The target is a CheW-like domain-containing protein from Erwiniaceae.

Target sequence: MSIQHLLLSTDGGAVIIESEQLESELVIPPHLQTLTGGEADSDIGHRVAVTKHYCKGRYYAVALDRHAASNEIDDVIDLLHPAPLE

Starting minibinder sequence: SPLRPLYAKFRREGDNLRIFMKFEKDGRIKTLEAIYTEDGELIKVESDLSEEDREEALRRIERFLARQ

The predicted pose of the binder on its target:
């Protein structure tokens, strides 16, 4: 069983990252930046906090590596359809 | 089988918006790249999706853009 986390990345994009459980933080290694189409010039990963975001009656695991308003998060959820929590 | 989005990236290029997406279908990774004008008109698309899946992906993108 896996939990889909929606990461809004610094490049303005978004990616679904799966883990075996709901994380409190995502560790973003340099190779994930390459996968998201960003620059892979960092040799140090970084951490992004995970929150539960409420949208249309369901909760979603969301990690913001950039600022995003609630309506932008909702729109990205509609675009990428991550699996909701429970 | 369903077309599953995995990733999206948006980049403004002058007056245009370039959109790149990855999808999973039948265990394979597919991609789509599209360029829209600032008025929402599609001016370029490149993809290894079937025509039907490409049309679905573009409809999803256009709905997203309409809400921006």
């Amino acid at each position: 069983m896996s939990i889909q986390h929606l990461l809004l990345s610094t490049d303005g994009g978004a990616v679904i990252i799966e883990s075996e459980q709901l994380e409190s933080e995502l560790v973003i290694p340099p190779h994930l930046q390459t996968l998201t189409g960003g620059e892979a010039d960092s040799d140090i990963g970084h951490r992004v906090a995970v929150t539960k975001h409420y949208c249309k009656g369901r909760y979603y695991a969301v990690a913001l590596d950039r600022h995003a308003a609630s309506n932008e998060i909702d729109d990205v959820i509609d675009l990428l359809h991550p699996a909701p929590l429970e | 089988s369903p077309l599953r989005p995995l990733y999206a990236k948006f980049r403004r290029e002058g007056d245009n918006l370039r959109i790149f997406m990855k999808f999973e279908k039948d265990g394979r990774i597919k991609t789509l790249e599209a360029i829209y004008t600032e008025d929402g008109e599609l001016i370029k698309v490149e993809s290894d999706l079937s025509e039907e899946d490409r049309e679905e992906a573009l409809r999803r993108i256009e709905r997203f853009l309409a809400r921006q």

All structures and effects on binding described here are computed predictions, presumably reasonable ones, and none has been measured.

The first mutant makes two changes in the binder, L6Y and F64Y. Leu6, in the first strand, forms a backbone hydrogen bond with target Ile16, while Phe64, in the helix, rests against target Asp75 and Leu79. For the binder in complex with the target, the pair is predicted to enhance affinity, and this mutant becomes the running best. Both tyrosines keep the old contacts, and binder Arg60 now also lies against target His81. The helix may sit more snugly, but neither change can be credited alone.

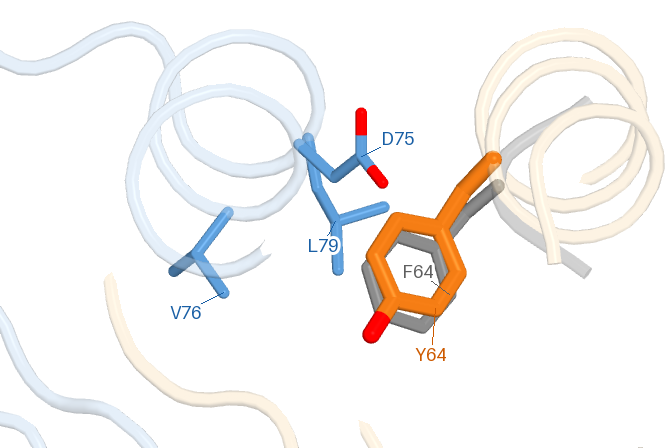
F64Y beside target Asp75, Val76 and Leu79, with the old side chain in gray, the new one in orange and target residues in blue. Each close-up shows one of several predicted models, with close polar atoms joined by dashes; only those that persist from model to model count as bonds in the text.

Y6W enlarges binder Tyr6, which meets target Ile16 through its backbone. Introduced into the running best, it produces essentially no net change in predicted binding, so Tyr6 stays. Tryptophan keeps the hydrogen bond and adds a contact with target Val15. The extra ring surface apparently adds little at a position that pairs through the main chain.

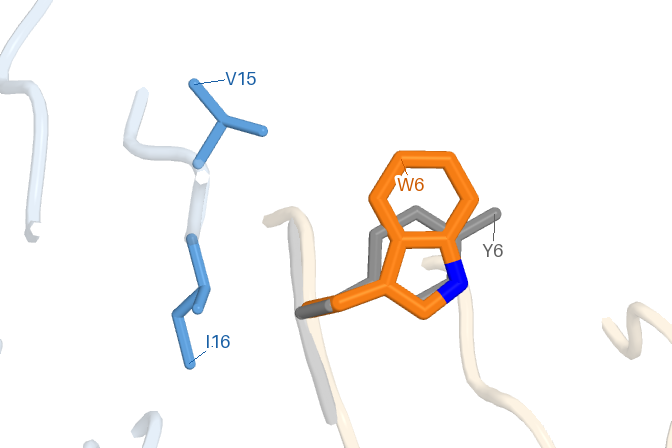
Y6W with target Val15 and Ile16.

The next mutant combines Y6S with K9H. Binder Tyr6 pairs with target Ile16, and binder Lys9 touches target Asp11 and Gly13, forming a salt bridge with the aspartate. Together the changes weaken predicted binding and are dropped. Ser6 retains the backbone bond. His9 touches the same residues as lysine but trades the salt bridge for a hydrogen bond to the Asp11 backbone, and binder Arg60 no longer rests on target His81. The loss could reflect these contacts or serine's lower preference for strands.

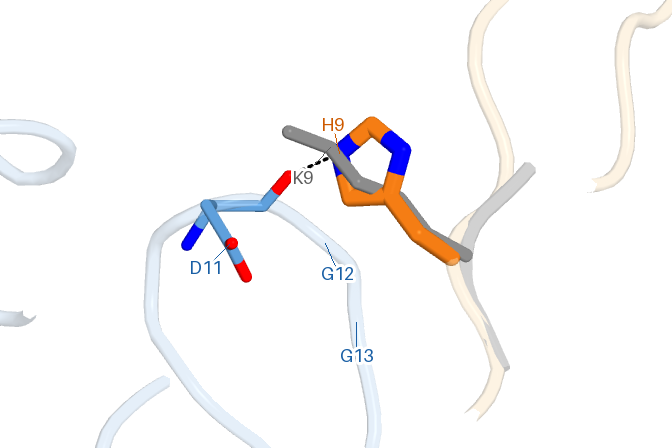
K9H with target Asp11, Gly12 and Gly13.

Y7R and Y64A replace two binder tyrosines: Tyr7, which lies on target Val15, and Tyr64, which covers target Asp75 and Leu79. If these changes go ahead, the running best is expected to remain the better binder by far. Arg7 keeps the Val15 contact, forms a salt bridge with target Asp11 and bonds to the backbone of target Leu35, while binder Lys9 loses its own bridge to Asp11. Ala64 makes no lasting contact. The new polar bonds probably cannot repay the loss of a ring over Leu79, though the arginine may carry its own cost.

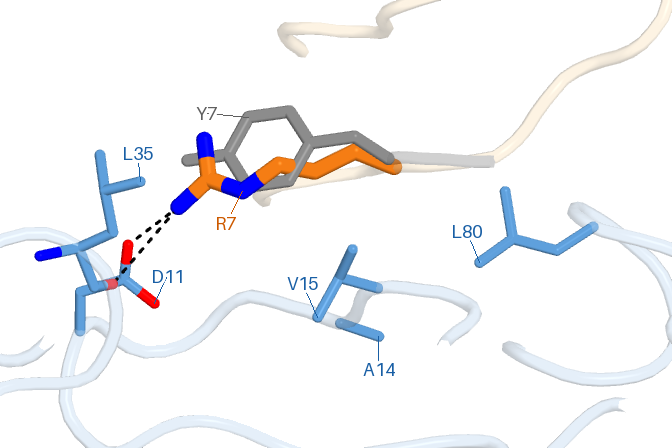
Y7R with target Asp11, Ala14, Val15, Leu35 and Leu80.

Another mutant pairs Y7R with Y64E, again replacing the rings that meet target Val15, Asp75 and Leu79. In the modelled complex this variant greatly reduces affinity, and it is discarded. The binder cannot be placed on the target reliably, so no new contacts can be described. A glutamate near target Asp75 would plausibly be repelled and would cover Leu79 poorly, but its effect cannot be separated from that of Arg7.

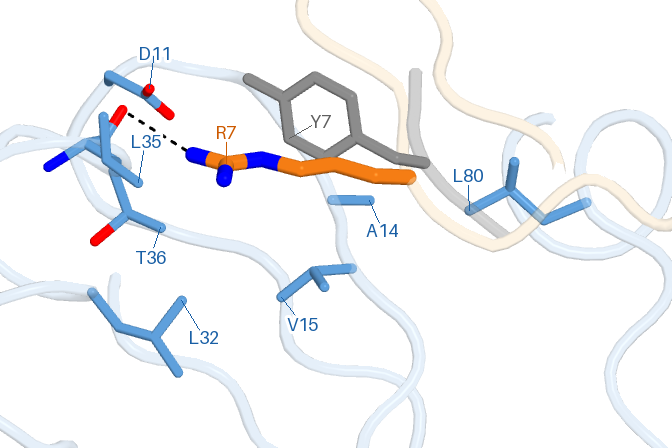
Y7R among target residues including Asp11, Val15, Leu32, Leu35 and Thr36.

K9E and F10N alter neighbors in the binder's first strand. Lys9 bridges to target Asp11 and touches Gly13, and Phe10 leans on target Leu79. Introduced into the running best, they produce a loss in predicted binding and are not kept. Glu9 only grazes target Gly12 and Gly13, and Asn10 only Gly12. Likely causes are an acid placed near Asp11, the removal of hydrophobic cover from Leu79, or both.

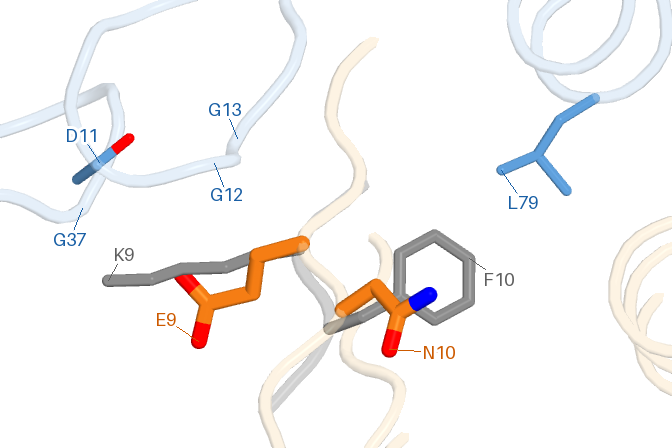
K9E and F10N with target Asp11, Gly12, Gly13, Gly37 and Leu79.

R60H changes a residue of the binder's helix that donates a hydrogen bond to the backbone of target Leu79 and lies against Leu79 and His81. It has no appreciable effect on predicted binding, and Arg60 stays. Histidine makes only glancing contact with target Asp78, Leu79 and His81, which suggests that the arginine's contacts are worth less than they appear to be.

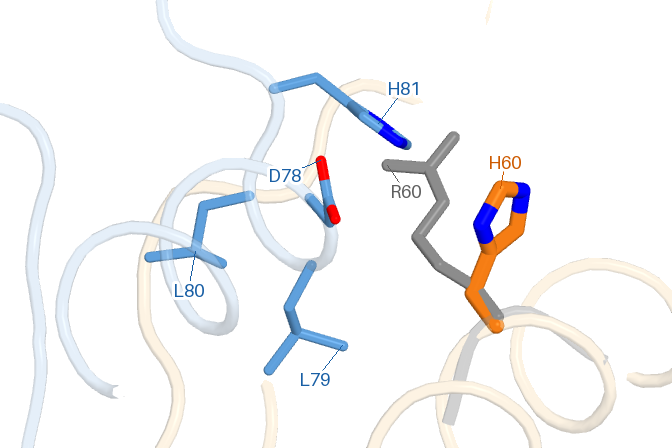
R60H with target Asp78, Leu79, Leu80 and His81.

Y7E puts an acid in place of the binder ring that rests on target Val15. If it goes ahead, the running best is predicted to be outperformed, and so Glu7 is carried forward. The glutamate still lies against Val15, presumably through its methylene groups, while binder Lys9 loses its contacts with target Asp11 and Gly13, salt bridge included. These contacts do not explain the gain, but they suggest that neither the ring nor that bridge is essential.

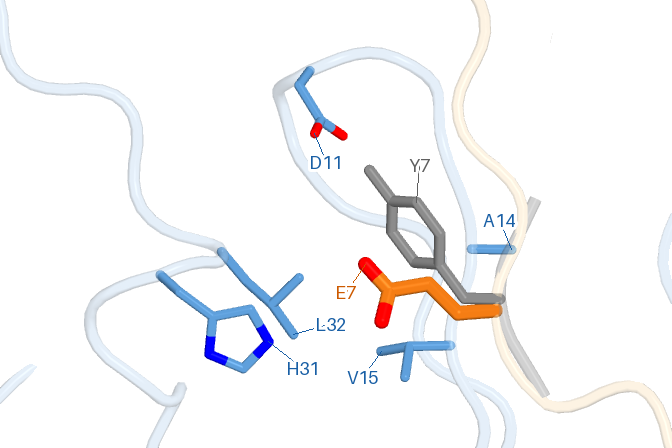
Y7E with target Asp11, Ala14, Val15, His31 and Leu32.

P5M and R60M come next. Binder Pro5 sits against target Leu80, and in the running best Arg60 both touches and hydrogen-bonds to target His81. For the complex, the double change is computed to be strongly affinity-reducing, and it is dropped. Met5 reaches target Leu79 as well as Leu80, whereas Met60 merely brushes Leu79. Binder Tyr6 gains a contact with target Ile16, but binder Met21 loses its hold on Leu79. Since histidine is tolerated at position 60, suspicion falls on the loss of the compact, rigid proline, although Met60 may also contribute.

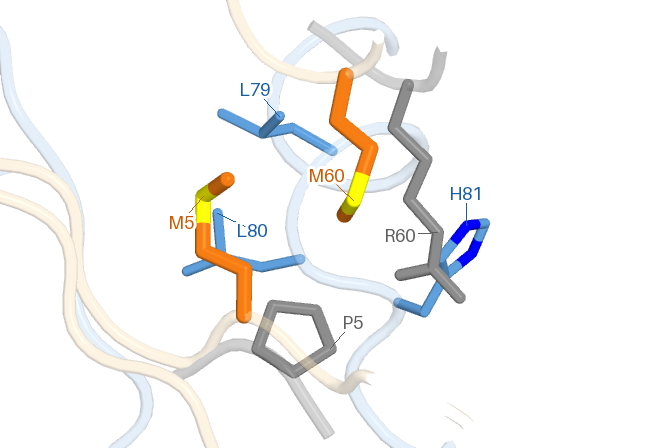
P5M and R60M with target Leu79, Leu80 and His81.

E7Y restores the earlier tyrosine, this time alongside R67M. Binder Glu7 touches target Val15, and binder Arg67 lies against target Asp75 and forms salt bridges with Asp75 and Asp78, close to the like charge of target Lys56. In the running best, the pair produces a loss in modelled binding and is set aside. Tyr7 touches Val15 and binder Lys9 regains its former contacts, while Met67 touches Asp75 but can form no salt bridge. Reversing a favorable change probably accounts for some of the loss, so the cost of removing the charge is uncertain.

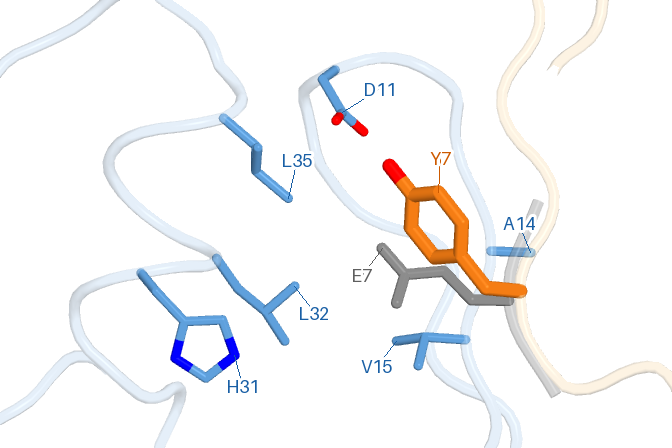
E7Y with target Asp11, Ala14, Val15, His31, Leu32 and Leu35.

P5I and R67F replace the binder proline on target Leu80 and the arginine that bridges target Asp75 and Asp78. They sharply weaken predicted binding, and neither is kept. Ile5 still meets Leu80 and Phe67 still meets Asp75, but the salt bridges are gone. A nonpolar ring seems a poor partner for two carboxylates, and the proline's shape may again be missed.

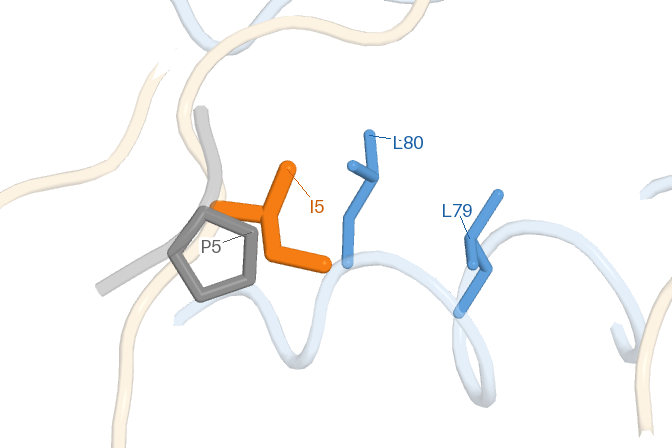
P5I with target Leu79 and Leu80.

Y6V is combined with I61H. Binder Tyr6 shares a backbone hydrogen bond with target Ile16, and Ile61, in the binder's helix, scarcely reaches target Leu79. Should both go ahead, the running best is expected to bind far better than the mutant. Val6 keeps the backbone bond and His61 remains at the margin of Leu79. Binder Phe10 settles onto Leu79, while binder Tyr64 loses a contact it has with target Val76. A polar residue at position 61 may disturb how the helix is seated, though the smaller side chain at position 6 could also be responsible.

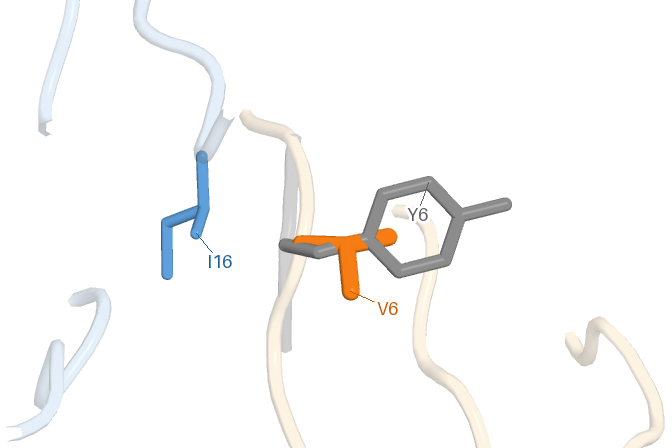
Y6V with target Ile16.

Y6V is then paired with F10Q. Tyr6 again starts bonded to target Ile16, and in the running best Phe10 only skims target Asp11, Gly12, Gly13 and Leu79. For the bound complex, this variant is predicted to reduce affinity greatly, and it is discarded. Val6 preserves the strand pairing, and Gln10 finds no stable partner on the target. Binder Lys9 recovers its bridge to Asp11, but Tyr64 leaves target Val76 and binder Gln68 loses its hydrogen bond to target Asp75. Phe10 may help support the helix, yet both Y6V mutants lose the Val76 contact, so the valine is just as plausible a cause.

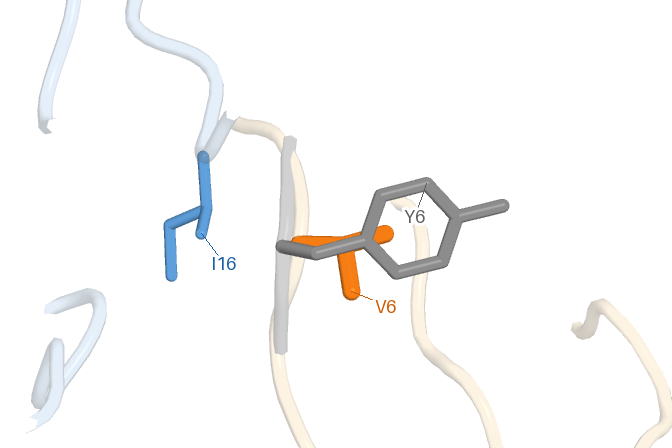
Y6V, from the mutant that also carries F10Q, with target Ile16.

F23M changes a residue in the binder's second strand that has no persistent contact with the target. It leaves computed binding about where it was, and the running best keeps Phe23. Methionine makes no lasting contact either, although binder Tyr6 now rests against target Ile16. One hydrophobic side chain can evidently stand in for the other here.

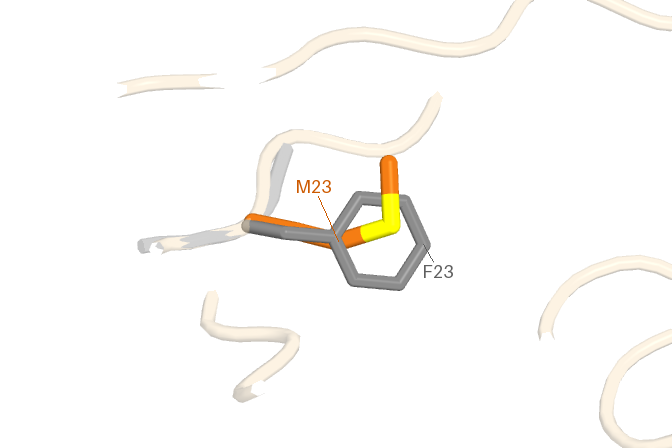
F23M, with no target residue near enough to be drawn.

A8V and E24T alter the first and second strands. Binder Ala8 forms a backbone hydrogen bond with target Ala14, whereas Glu24 has no regular partner on the target. The changes improve predicted binding, and both enter the running best. Val8 keeps the hydrogen bond and nestles against target Ala14, Leu79 and Leu80, while Thr24 stays out of the interface. Valine suits a strand and appears to fill hydrophobic space that alanine leaves open. It is the likelier source of the gain, although no mutant separates the two changes.

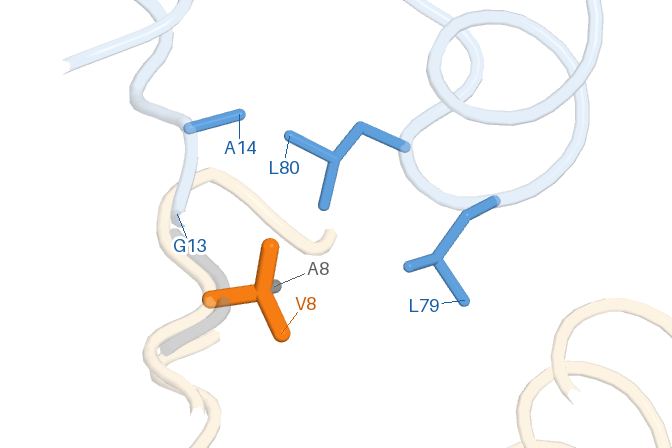
A8V with target Gly13, Ala14, Leu79 and Leu80.

R67K exchanges one basic side chain for another where binder Arg67 bridges target Asp75 and Asp78, near target Lys56. If it goes ahead, the running best is predicted to be roughly matched, so Arg67 stays. Lysine still touches Asp75 and remains near Lys56, but it bridges only to Asp78. A positive charge at this acidic patch may matter more than the exact arrangement of bridges.

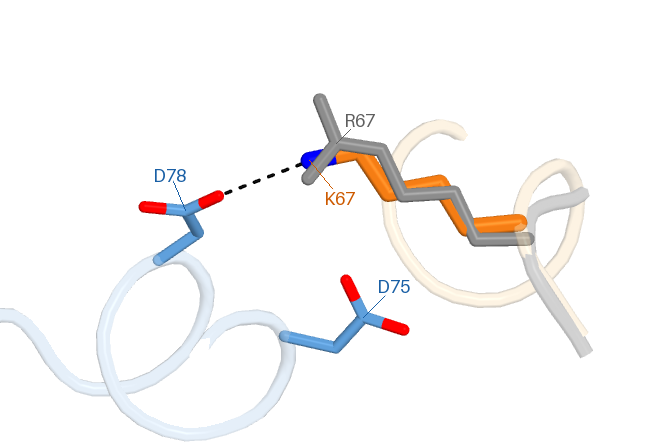
R67K with target Asp75 and Asp78.

The best design overall carries L6Y, Y7E, A8V, E24T and F64Y. It is predicted to bind far better than the starting design, and its interface is modelled with confidence.

Final sequence: SPLRPYEVKFRREGDNLRIFMKFTKDGRIKTLEAIYTEDGELIKVESDLSEEDREEALRRIERYLARQ

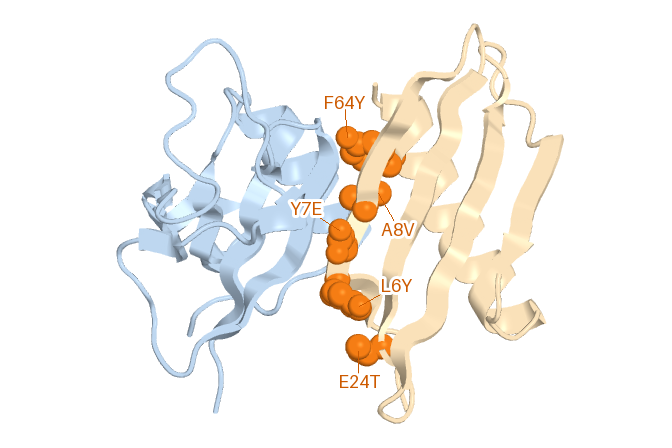
The whole final complex, with the target in pale blue, the binder in pale orange and the side chains that differ from the start as orange spheres.

The predictions favor a binder that pairs a strand with the target's backbone at Ala14 and Ile16 and surrounds target Leu79 and Leu80 with hydrophobic side chains. Along that strand, they favor proline at position 5 against Leu80, tyrosine or tryptophan at position 6, glutamate over tyrosine at position 7 beside target Val15, and probably valine at position 8 to reach both leucines. Binder Met21 adds cover for Leu79 from the next strand. On the helix, the preferred arrangement has an aromatic ring at position 64 across target Asp75, Val76 and Leu79, arginine or lysine at position 67 facing target Asp75 and Asp78, and Gln68 bonded to Asp75. Position 60, beside target His81, accepts arginine or histidine.

The predictions argue against replacing binder Pro5 with a larger aliphatic residue, shrinking position 6, making Phe10 or Ile61 polar, removing the ring at position 64 while placing arginine at position 7, and neutralizing position 67. Each of these cautions comes from mutants with two changes, so it applies most firmly to the combinations tried. Added contacts alone do not ensure better predicted binding, and the salt bridge from binder Lys9 to target Asp11 appears dispensable.